The target was a large polyvalent protein associated domain-containing protein from an unclassified Halobacteriovorax, and the sequence used may be just one domain of it. The site combined a loop and helix near its N-terminus with a later helix and the loop that follows it.

Target sequence: MKKSFTFASHNKAPERNIDSIKFEVKKYITRERKKKLPEGTDYWDFDCKIGADESVSEKIDLKEIGKNIDNLFTEGHSGFYLEILAKAAYKSNVKETTKKK

The starting binder was an antibody Fv: VH: EVQLQESGPSLVKPSQTLSLTCSVTGDKVDRRFWSWIRKFPGNKLEYMGYIDSGGDTNYHPSLKSRISITRDTSKNQHYLQLSSVTTEDTATYYCANRMGLYWGEGTLVTVSA VL: DIVLTQSPATLSVTPGDSVSLSCRASQSIDYYLHWYQQKSHESPRLLIKYASKRISGIPSRFSGSGSGTDFTLSINSVETEDFGMYFCQQSDQIIATFGGGTKLEIK

Here is the predicted structure of the unmutated complex.
Amino acid sequence: MKKSFTFASHNKAPERNIDSIKFEVKKYITRERKKKLPEGTDYWDFDCKIGADESVSEKIDLKEIGKNIDNLFTEGHSGFYLEILAKAAYKSNVKETTKKK
Amino acid sequence: EVQLQESGPSLVKPSQTLSLTCSVTGDKVDRRFWSWIRKFPGNKLEYMGYIDSGGDTNYHPSLKSRISITRDTSKNQHYLQLSSVTTEDTATYYCANRMGLYWGEGTLVTVSA
Amino acid sequence: DIVLTQSPATLSVTPGDSVSLSCRASQSIDYYLHWYQQKSHESPRLLIKYASKRISGIPSRFSGSGSGTDFTLSINSVETEDFGMYFCQQSDQIIATFGGGTKLEIK
């Protein structure tokens, strides 16, 4: 996912719209975790970036997405850019190779 | 840092239009949701309405026929207009962002003959 | 309209006392409830967002709790700078509403 969001809504308070956005993001992550893993990998991990727009976005932990969305709104921003890229990963940070003897 | 400052007349006659300006520094006026709030004598607060980042407005139902919130991106300002004022519109008027983290100093407007 | 009823209207206390201020909503507003302080001749100051989340820079003696219709602002060991008006505000609706306020004053 590479997407810009607005806090504006036609039919609900921006504060309620934030919760809808958080739910959308949560559904996306859940769906990506259910995808079949490439052979030789252990789980889906995620590279995440957030910021007021793409040019100022910075890396964050997946679990910090909700907090960062809240802070961007509280500080008065009209929206934000969120990037969530799934990657297949290995437990214990062992180097991934299928040919290791 | 975001800073807000209200300006406009302190005295308005009944039936006239109250016009106030909020000058914004530290960010662009079209990047935030901007609200107008007023405080009546007796410490009652009323949320009058707001303008969102796209320029769409939402107004308190009791004010909808008399209120206009607008902005000027070249001057980095947003504005309140309240028509057909009565003495019951006497209040301190504040501009703020939607969440209320940033407030102007407020400006007392008295409506008197 | 969502009505927010604050009680008591006035609290007279001695510095060092701990107090609780009540805000009751006429219908459920989940957690979309915020607390403000306003001292004489000052603009409102946001203390707590979303019922319980303290704003950066607000002293830890302030805390918020509640959800649905019943909300509380607590001040543990009131200090002399805490005297003033306290307002709750809902943002469940497009147009927010404020409670009538509680005045915290020195006994």

Numbering runs sequentially along each chain rather than by an antibody scheme. On the target, the site offered nonpolar surface at F7, A8, P14 and F73, charges at E15, R16 and D19, and accessible backbone around E75 to S78. All structures and effects on binding described here were predicted by computation, and none was measured in a laboratory.

## Step 1: Heavy-chain M99S

Heavy-chain M99S, in CDR-H3, was predicted to improve binding and gave the new working design. Methionine had rested against target F73 and T74. Serine kept both contacts and added a hydrogen bond to the T74 backbone, although light-chain K49 lost its own bond to that residue. A small hydroxyl plausibly suited this helix end, where backbone groups often lack partners.

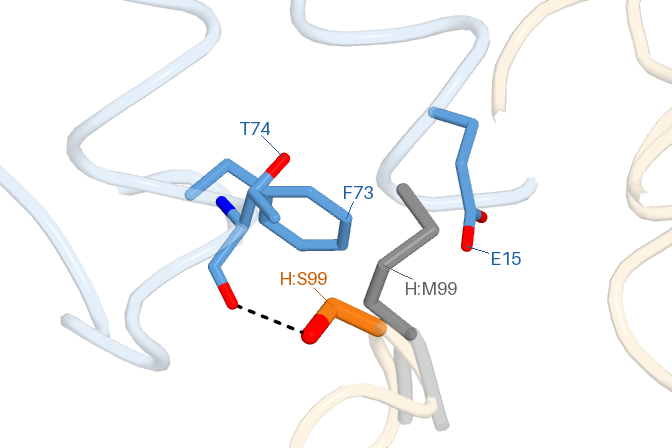
Heavy-chain M99S beside target E15, F73 and T74, with the old side chain gray, the new one orange and target residues blue. Throughout, dashed lines are the polar contacts of just the one model drawn; the text counts only contacts that most of the models share.

## Step 2: Heavy-chain S53G + light-chain S91G

Heavy-chain S53G + light-chain S91G was expected to leave affinity about the same and was not kept. In CDR-H2, serine and glycine alike only grazed target S78. In CDR-L3, glycine loosened the contact with target E15, while light-chain K49 gained a salt bridge to it. Heavy-chain R32 lost hydrogen bonds to the target backbone, so gains and losses may have cancelled.

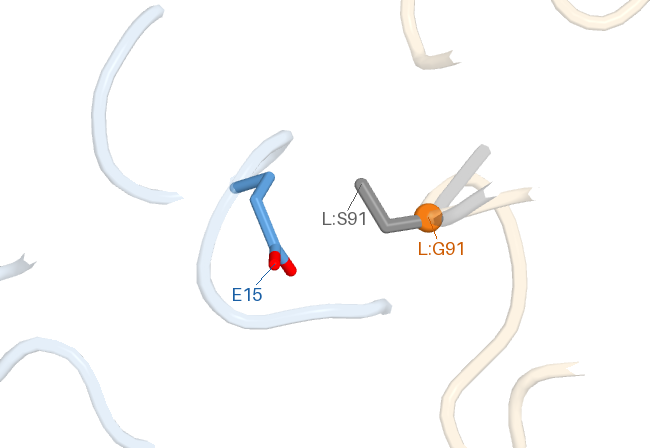
Light-chain S91G beside target E15.

## Step 3: Heavy-chain G54E + D56S

The CDR-H2 pair, heavy-chain G54E + D56S, was expected to enhance affinity and was carried forward. Glutamate lay against target A8, where glycine had made no lasting contact, and serine gave up aspartate's faint touch on target H10. Heavy-chain S53 and R98 also settled against target S78 and F73, respectively. The added packing may have helped, but neither edit was tested alone.

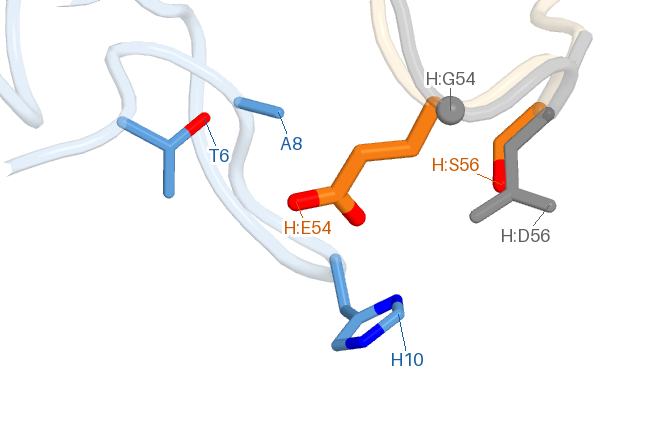
Heavy-chain G54E + D56S with target T6, A8 and H10.

## Step 4: Heavy-chain R32H

Heavy-chain R32H, in CDR-H1, was predicted to be tolerated without benefit, so arginine stayed. It had hydrogen-bonded to the backbone of target E75 and G76. Histidine retained the bond and packing at G76 only, suggesting that the bond to E75 was dispensable.

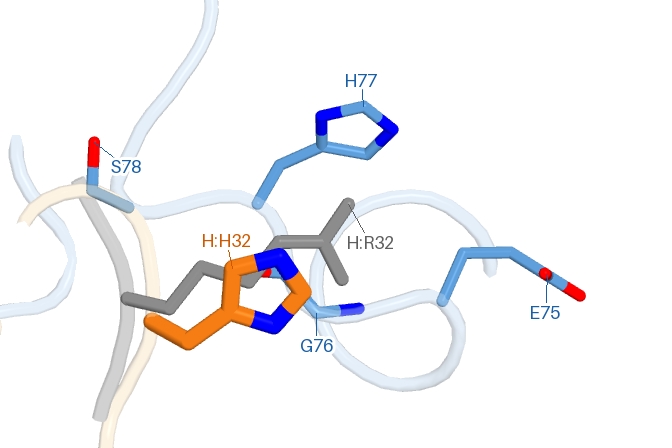
Heavy-chain R32H along target E75, G76, H77 and S78.

## Step 5: Heavy-chain S99L + light-chain S91A

Heavy-chain S99L + light-chain S91A was predicted to impair binding and was dropped. Leucine still met target F73 and T74 but lacked serine's hydrogen bond, while alanine remained against target E15. Nearby hydrogen bonds rearranged, and heavy-chain S53 and E54 lost their packing. The missing hydroxyl at heavy-chain 99 was a plausible cause, though the pairing left this unproven.

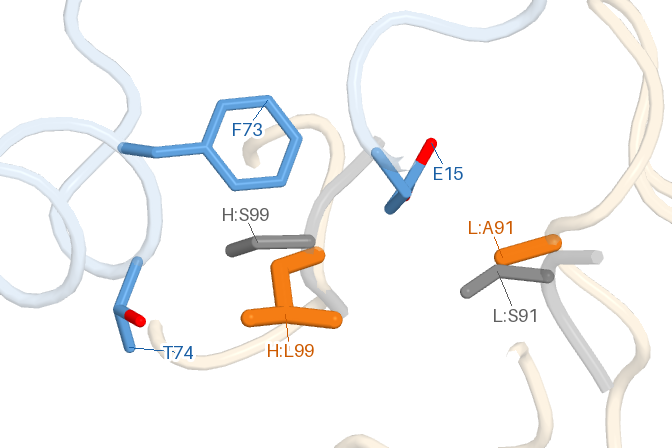
Heavy-chain S99L + light-chain S91A with target E15, F73 and T74.

## Step 6: Light-chain Y31T

Predicted binding changed little with light-chain Y31T, in CDR-L1, and the working design kept tyrosine. The shorter threonine lost the hydrogen bond to target D19 and found no stable replacement. Such a bond can be worth little when water serves the same groups equally well.

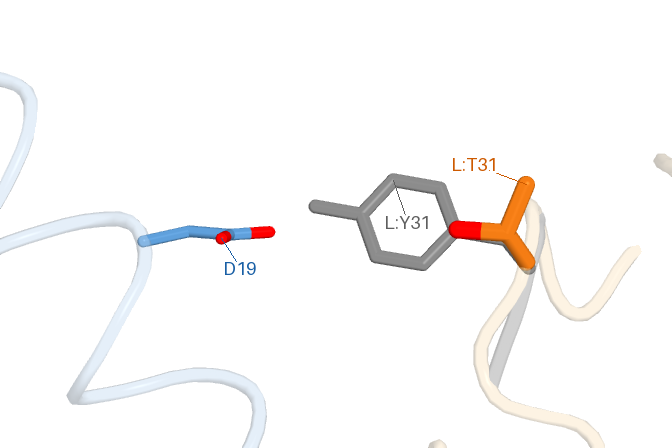
Light-chain Y31T near target D19.

## Step 7: Heavy-chain S99G

Heavy-chain S99G was expected to reduce affinity, and serine remained. Glycine only skimmed target F73 and T74 and lost the hydrogen bond to the T74 backbone, which heavy-chain N97 now engaged instead. Taken with methionine and leucine, this suggested that the position needed both close packing and a hydrogen-bond donor.

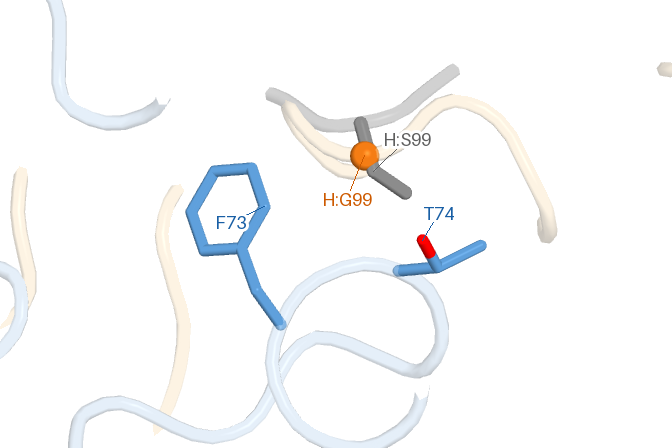
Heavy-chain S99G beside target F73 and T74.

## Step 8: Heavy-chain E54N

Heavy-chain E54N was predicted to be neutral and was not adopted. Asparagine merely brushed target A8, against which glutamate had rested. Neither the negative charge nor the closer contact therefore seemed essential at this CDR-H2 position.

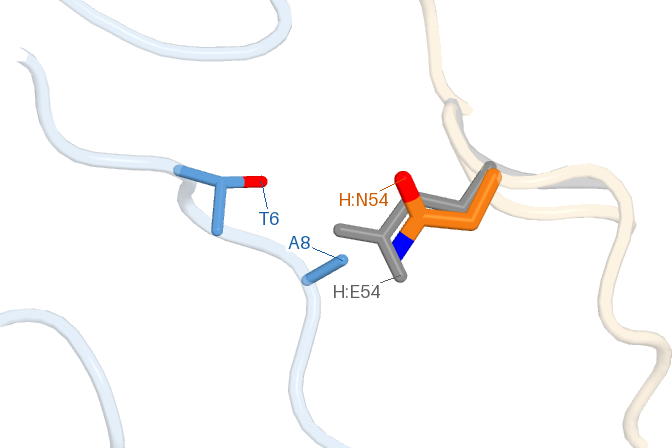
Heavy-chain E54N near target T6 and A8.

## Step 9: Light-chain Y50S + I94Q

Light-chain Y50S + I94Q was predicted to be advantageous, and both edits joined the working design. In CDR-L2, serine surrendered tyrosine's contact with target E15. In CDR-L3, isoleucine had leaned on target N11 and K12, whereas glutamine lay against K12 and hydrogen-bonded to its backbone. Light-chain Y32 also gained packing against target D19. An amide may suit this polar loop better than a hydrocarbon, but the two edits' contributions could not be separated.

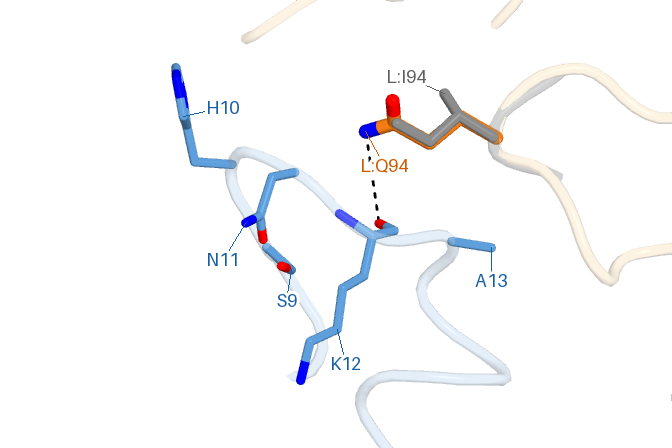
Light-chain I94Q beside the target loop from S9 to A13.

## Step 10: Light-chain Y31K

Light-chain Y31K left the expected affinity essentially unchanged and was set aside. Lysine replaced the hydrogen bond to target D19 with a salt bridge, but came close to the positively charged target K22. At target R16, light-chain D30 lost its salt bridge and light-chain D92 gained a backbone hydrogen bond. Amid these mixed charges, the gains were probably offset.

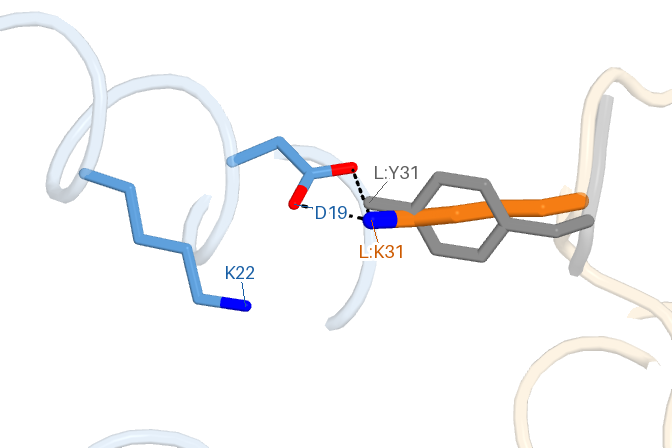
Light-chain Y31K with target D19 and K22.

## Step 11: Heavy-chain L101F + light-chain Y31W

Heavy-chain L101F + light-chain Y31W was predicted to be damaging and was discarded. Tryptophan preserved the hydrogen bond to target D19 and added packing there. In CDR-H3, leucine had touched target T74 and E75, but phenylalanine met only T74. Heavy-chain Y102 lost its hydrogen bond to target E75, and heavy-chain R98 its packing against target E15. The bulkier phenylalanine may have disturbed CDR-H3, although tryptophan could have contributed.

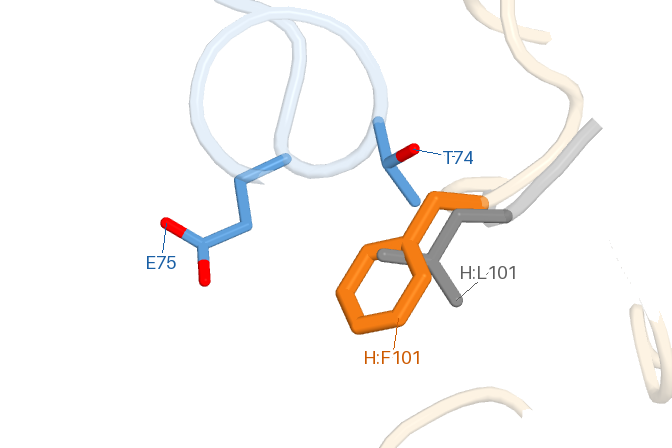
Heavy-chain L101F beside target T74 and E75.

## Step 12: Heavy-chain R98Y

Heavy-chain R98Y, in CDR-H3, was predicted to impair binding severely, so arginine was retained. It had lain against target P14, E15 and F73 and formed a salt bridge with E15. Tyrosine kept only the P14 and F73 contacts, and neighboring packing weakened. Light-chain H34 and K49 took up target E15 without rescuing the design. Arginine apparently fitted because its long stem covered nonpolar surface while its tip paired with the acid.

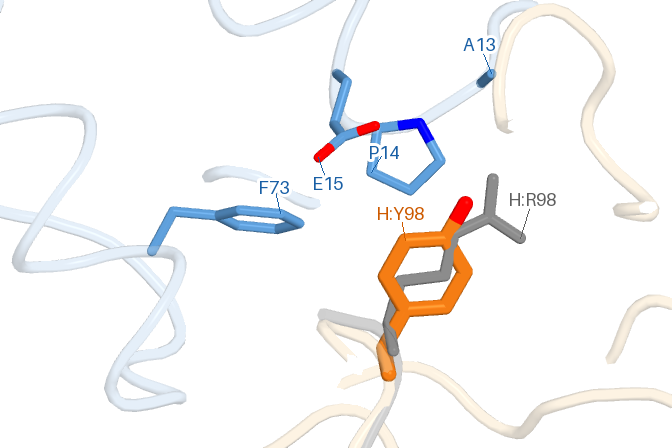
Heavy-chain R98Y among target A13, P14, E15 and F73.

## Step 13: Light-chain Y32D

Light-chain Y32D, in CDR-L1, was expected to reduce affinity and went no further. Tyrosine had spanned target E15, R16 and D19 and hydrogen-bonded to D19. Aspartate offered only a salt bridge to R16, while light-chain D30 came near the like-charged target D19 and heavy-chain R98 lost some packing. One ion pair seemed a poor exchange for an aromatic ring, especially with acids nearby.

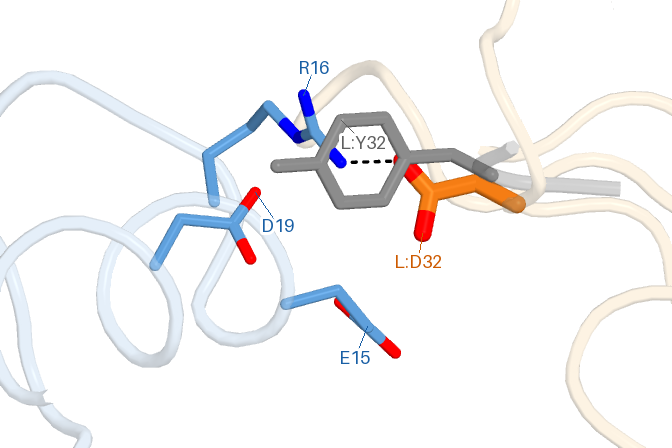
Light-chain Y32D with target E15, R16 and D19.

## Step 14: Heavy-chain S56G

Heavy-chain S56G was predicted to be tolerated, but brought no gain and was not kept. Neither serine nor glycine at this CDR-H2 position held a lasting contact with the target. A new hydrogen bond from heavy-chain N97 to the target T74 backbone made no evident difference.

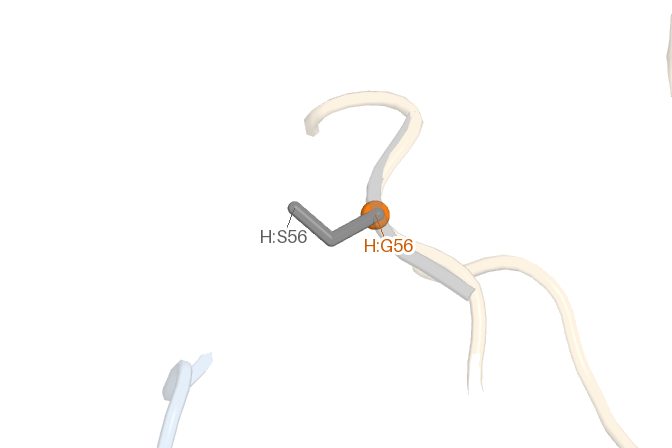
Heavy-chain S56G, with no target residue close enough to be drawn.

## Step 15: Heavy-chain D27T + light-chain K53T

With heavy-chain D27T + light-chain K53T, affinity was expected to hold steady, and the working design stood. The CDR-H1 edit removed a glancing contact with target G76. The CDR-L2 edit removed both a salt bridge to target D70 and a likely repulsion from target K22, which may have balanced. Light-chain K49 also gained hydrogen bonds to target N71 and T74.

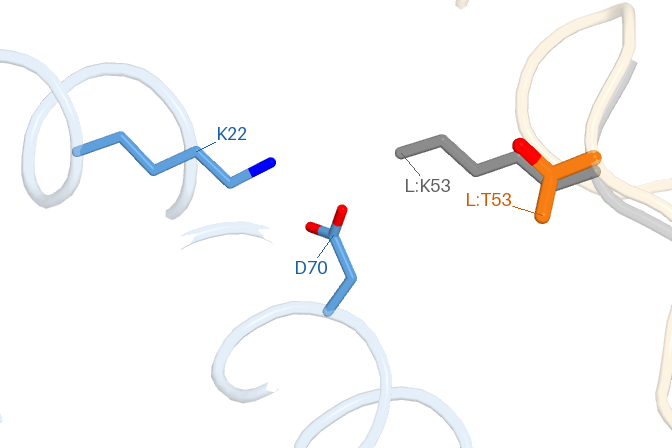
Light-chain K53T near target K22 and D70.

## Step 16: Heavy-chain Y102R

Heavy-chain Y102R, in CDR-H3, was predicted to have little effect on binding, and tyrosine stayed. Its packing and hydrogen bond with target E75 gave way to a salt bridge with the same residue, apparently an even trade.

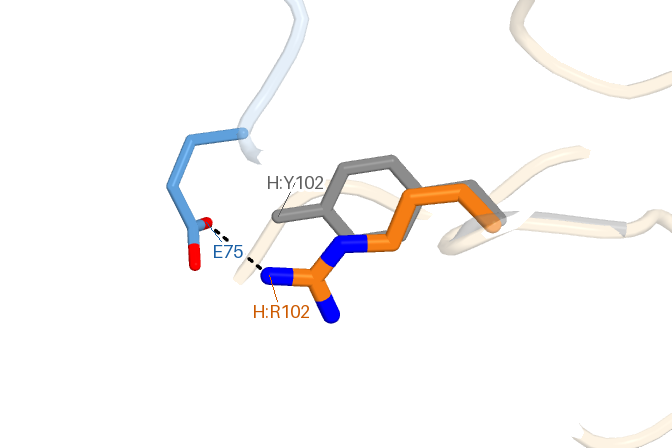
Heavy-chain Y102R beside target E75.

## The final design and what the target favored

The best design carried heavy-chain M99S + G54E + D56S and light-chain Y50S + I94Q. It was predicted to bind far better than the start, and its interface was modelled with confidence.

Final sequence: VH: EVQLQESGPSLVKPSQTLSLTCSVTGDKVDRRFWSWIRKFPGNKLEYMGYIDSEGSTNYHPSLKSRISITRDTSKNQHYLQLSSVTTEDTATYYCANRSGLYWGEGTLVTVSA VL: DIVLTQSPATLSVTPGDSVSLSCRASQSIDYYLHWYQQKSHESPRLLIKSASKRISGIPSRFSGSGSGTDFTLSINSVETEDFGMYFCQQSDQQIATFGGGTKLEIK

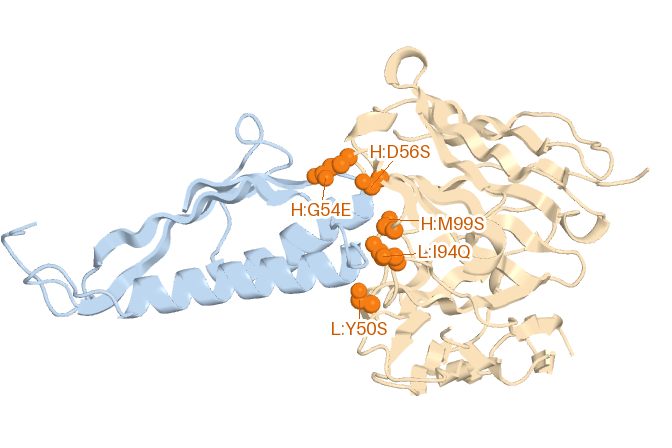
The whole final complex, with the target pale blue, the binder pale orange and side chains that differ from the start as orange spheres.

The predictions favored an interface built on heavy-chain R98, long and positive against target P14, E15 and F73; heavy-chain S99, small and able to bond to the target T74 backbone; and light-chain Y32, aromatic across target E15, R16 and D19. They also favored two pairs of polar side chains: heavy-chain E54 with S56 near target A8, and light-chain S50 with Q94, whose amide reached the target K12 backbone.

Heavy-chain 32, 54, 56 and 102 and light-chain 31 each accepted alternatives, and a new salt bridge was no guarantee of better predicted binding. The predictions argued most strongly against trading heavy-chain R98 for an aromatic residue. They also disfavored glycine or a larger hydrophobic side chain at heavy-chain 99, an acid at light-chain 32, and enlarging heavy-chain 101 and light-chain 31 together.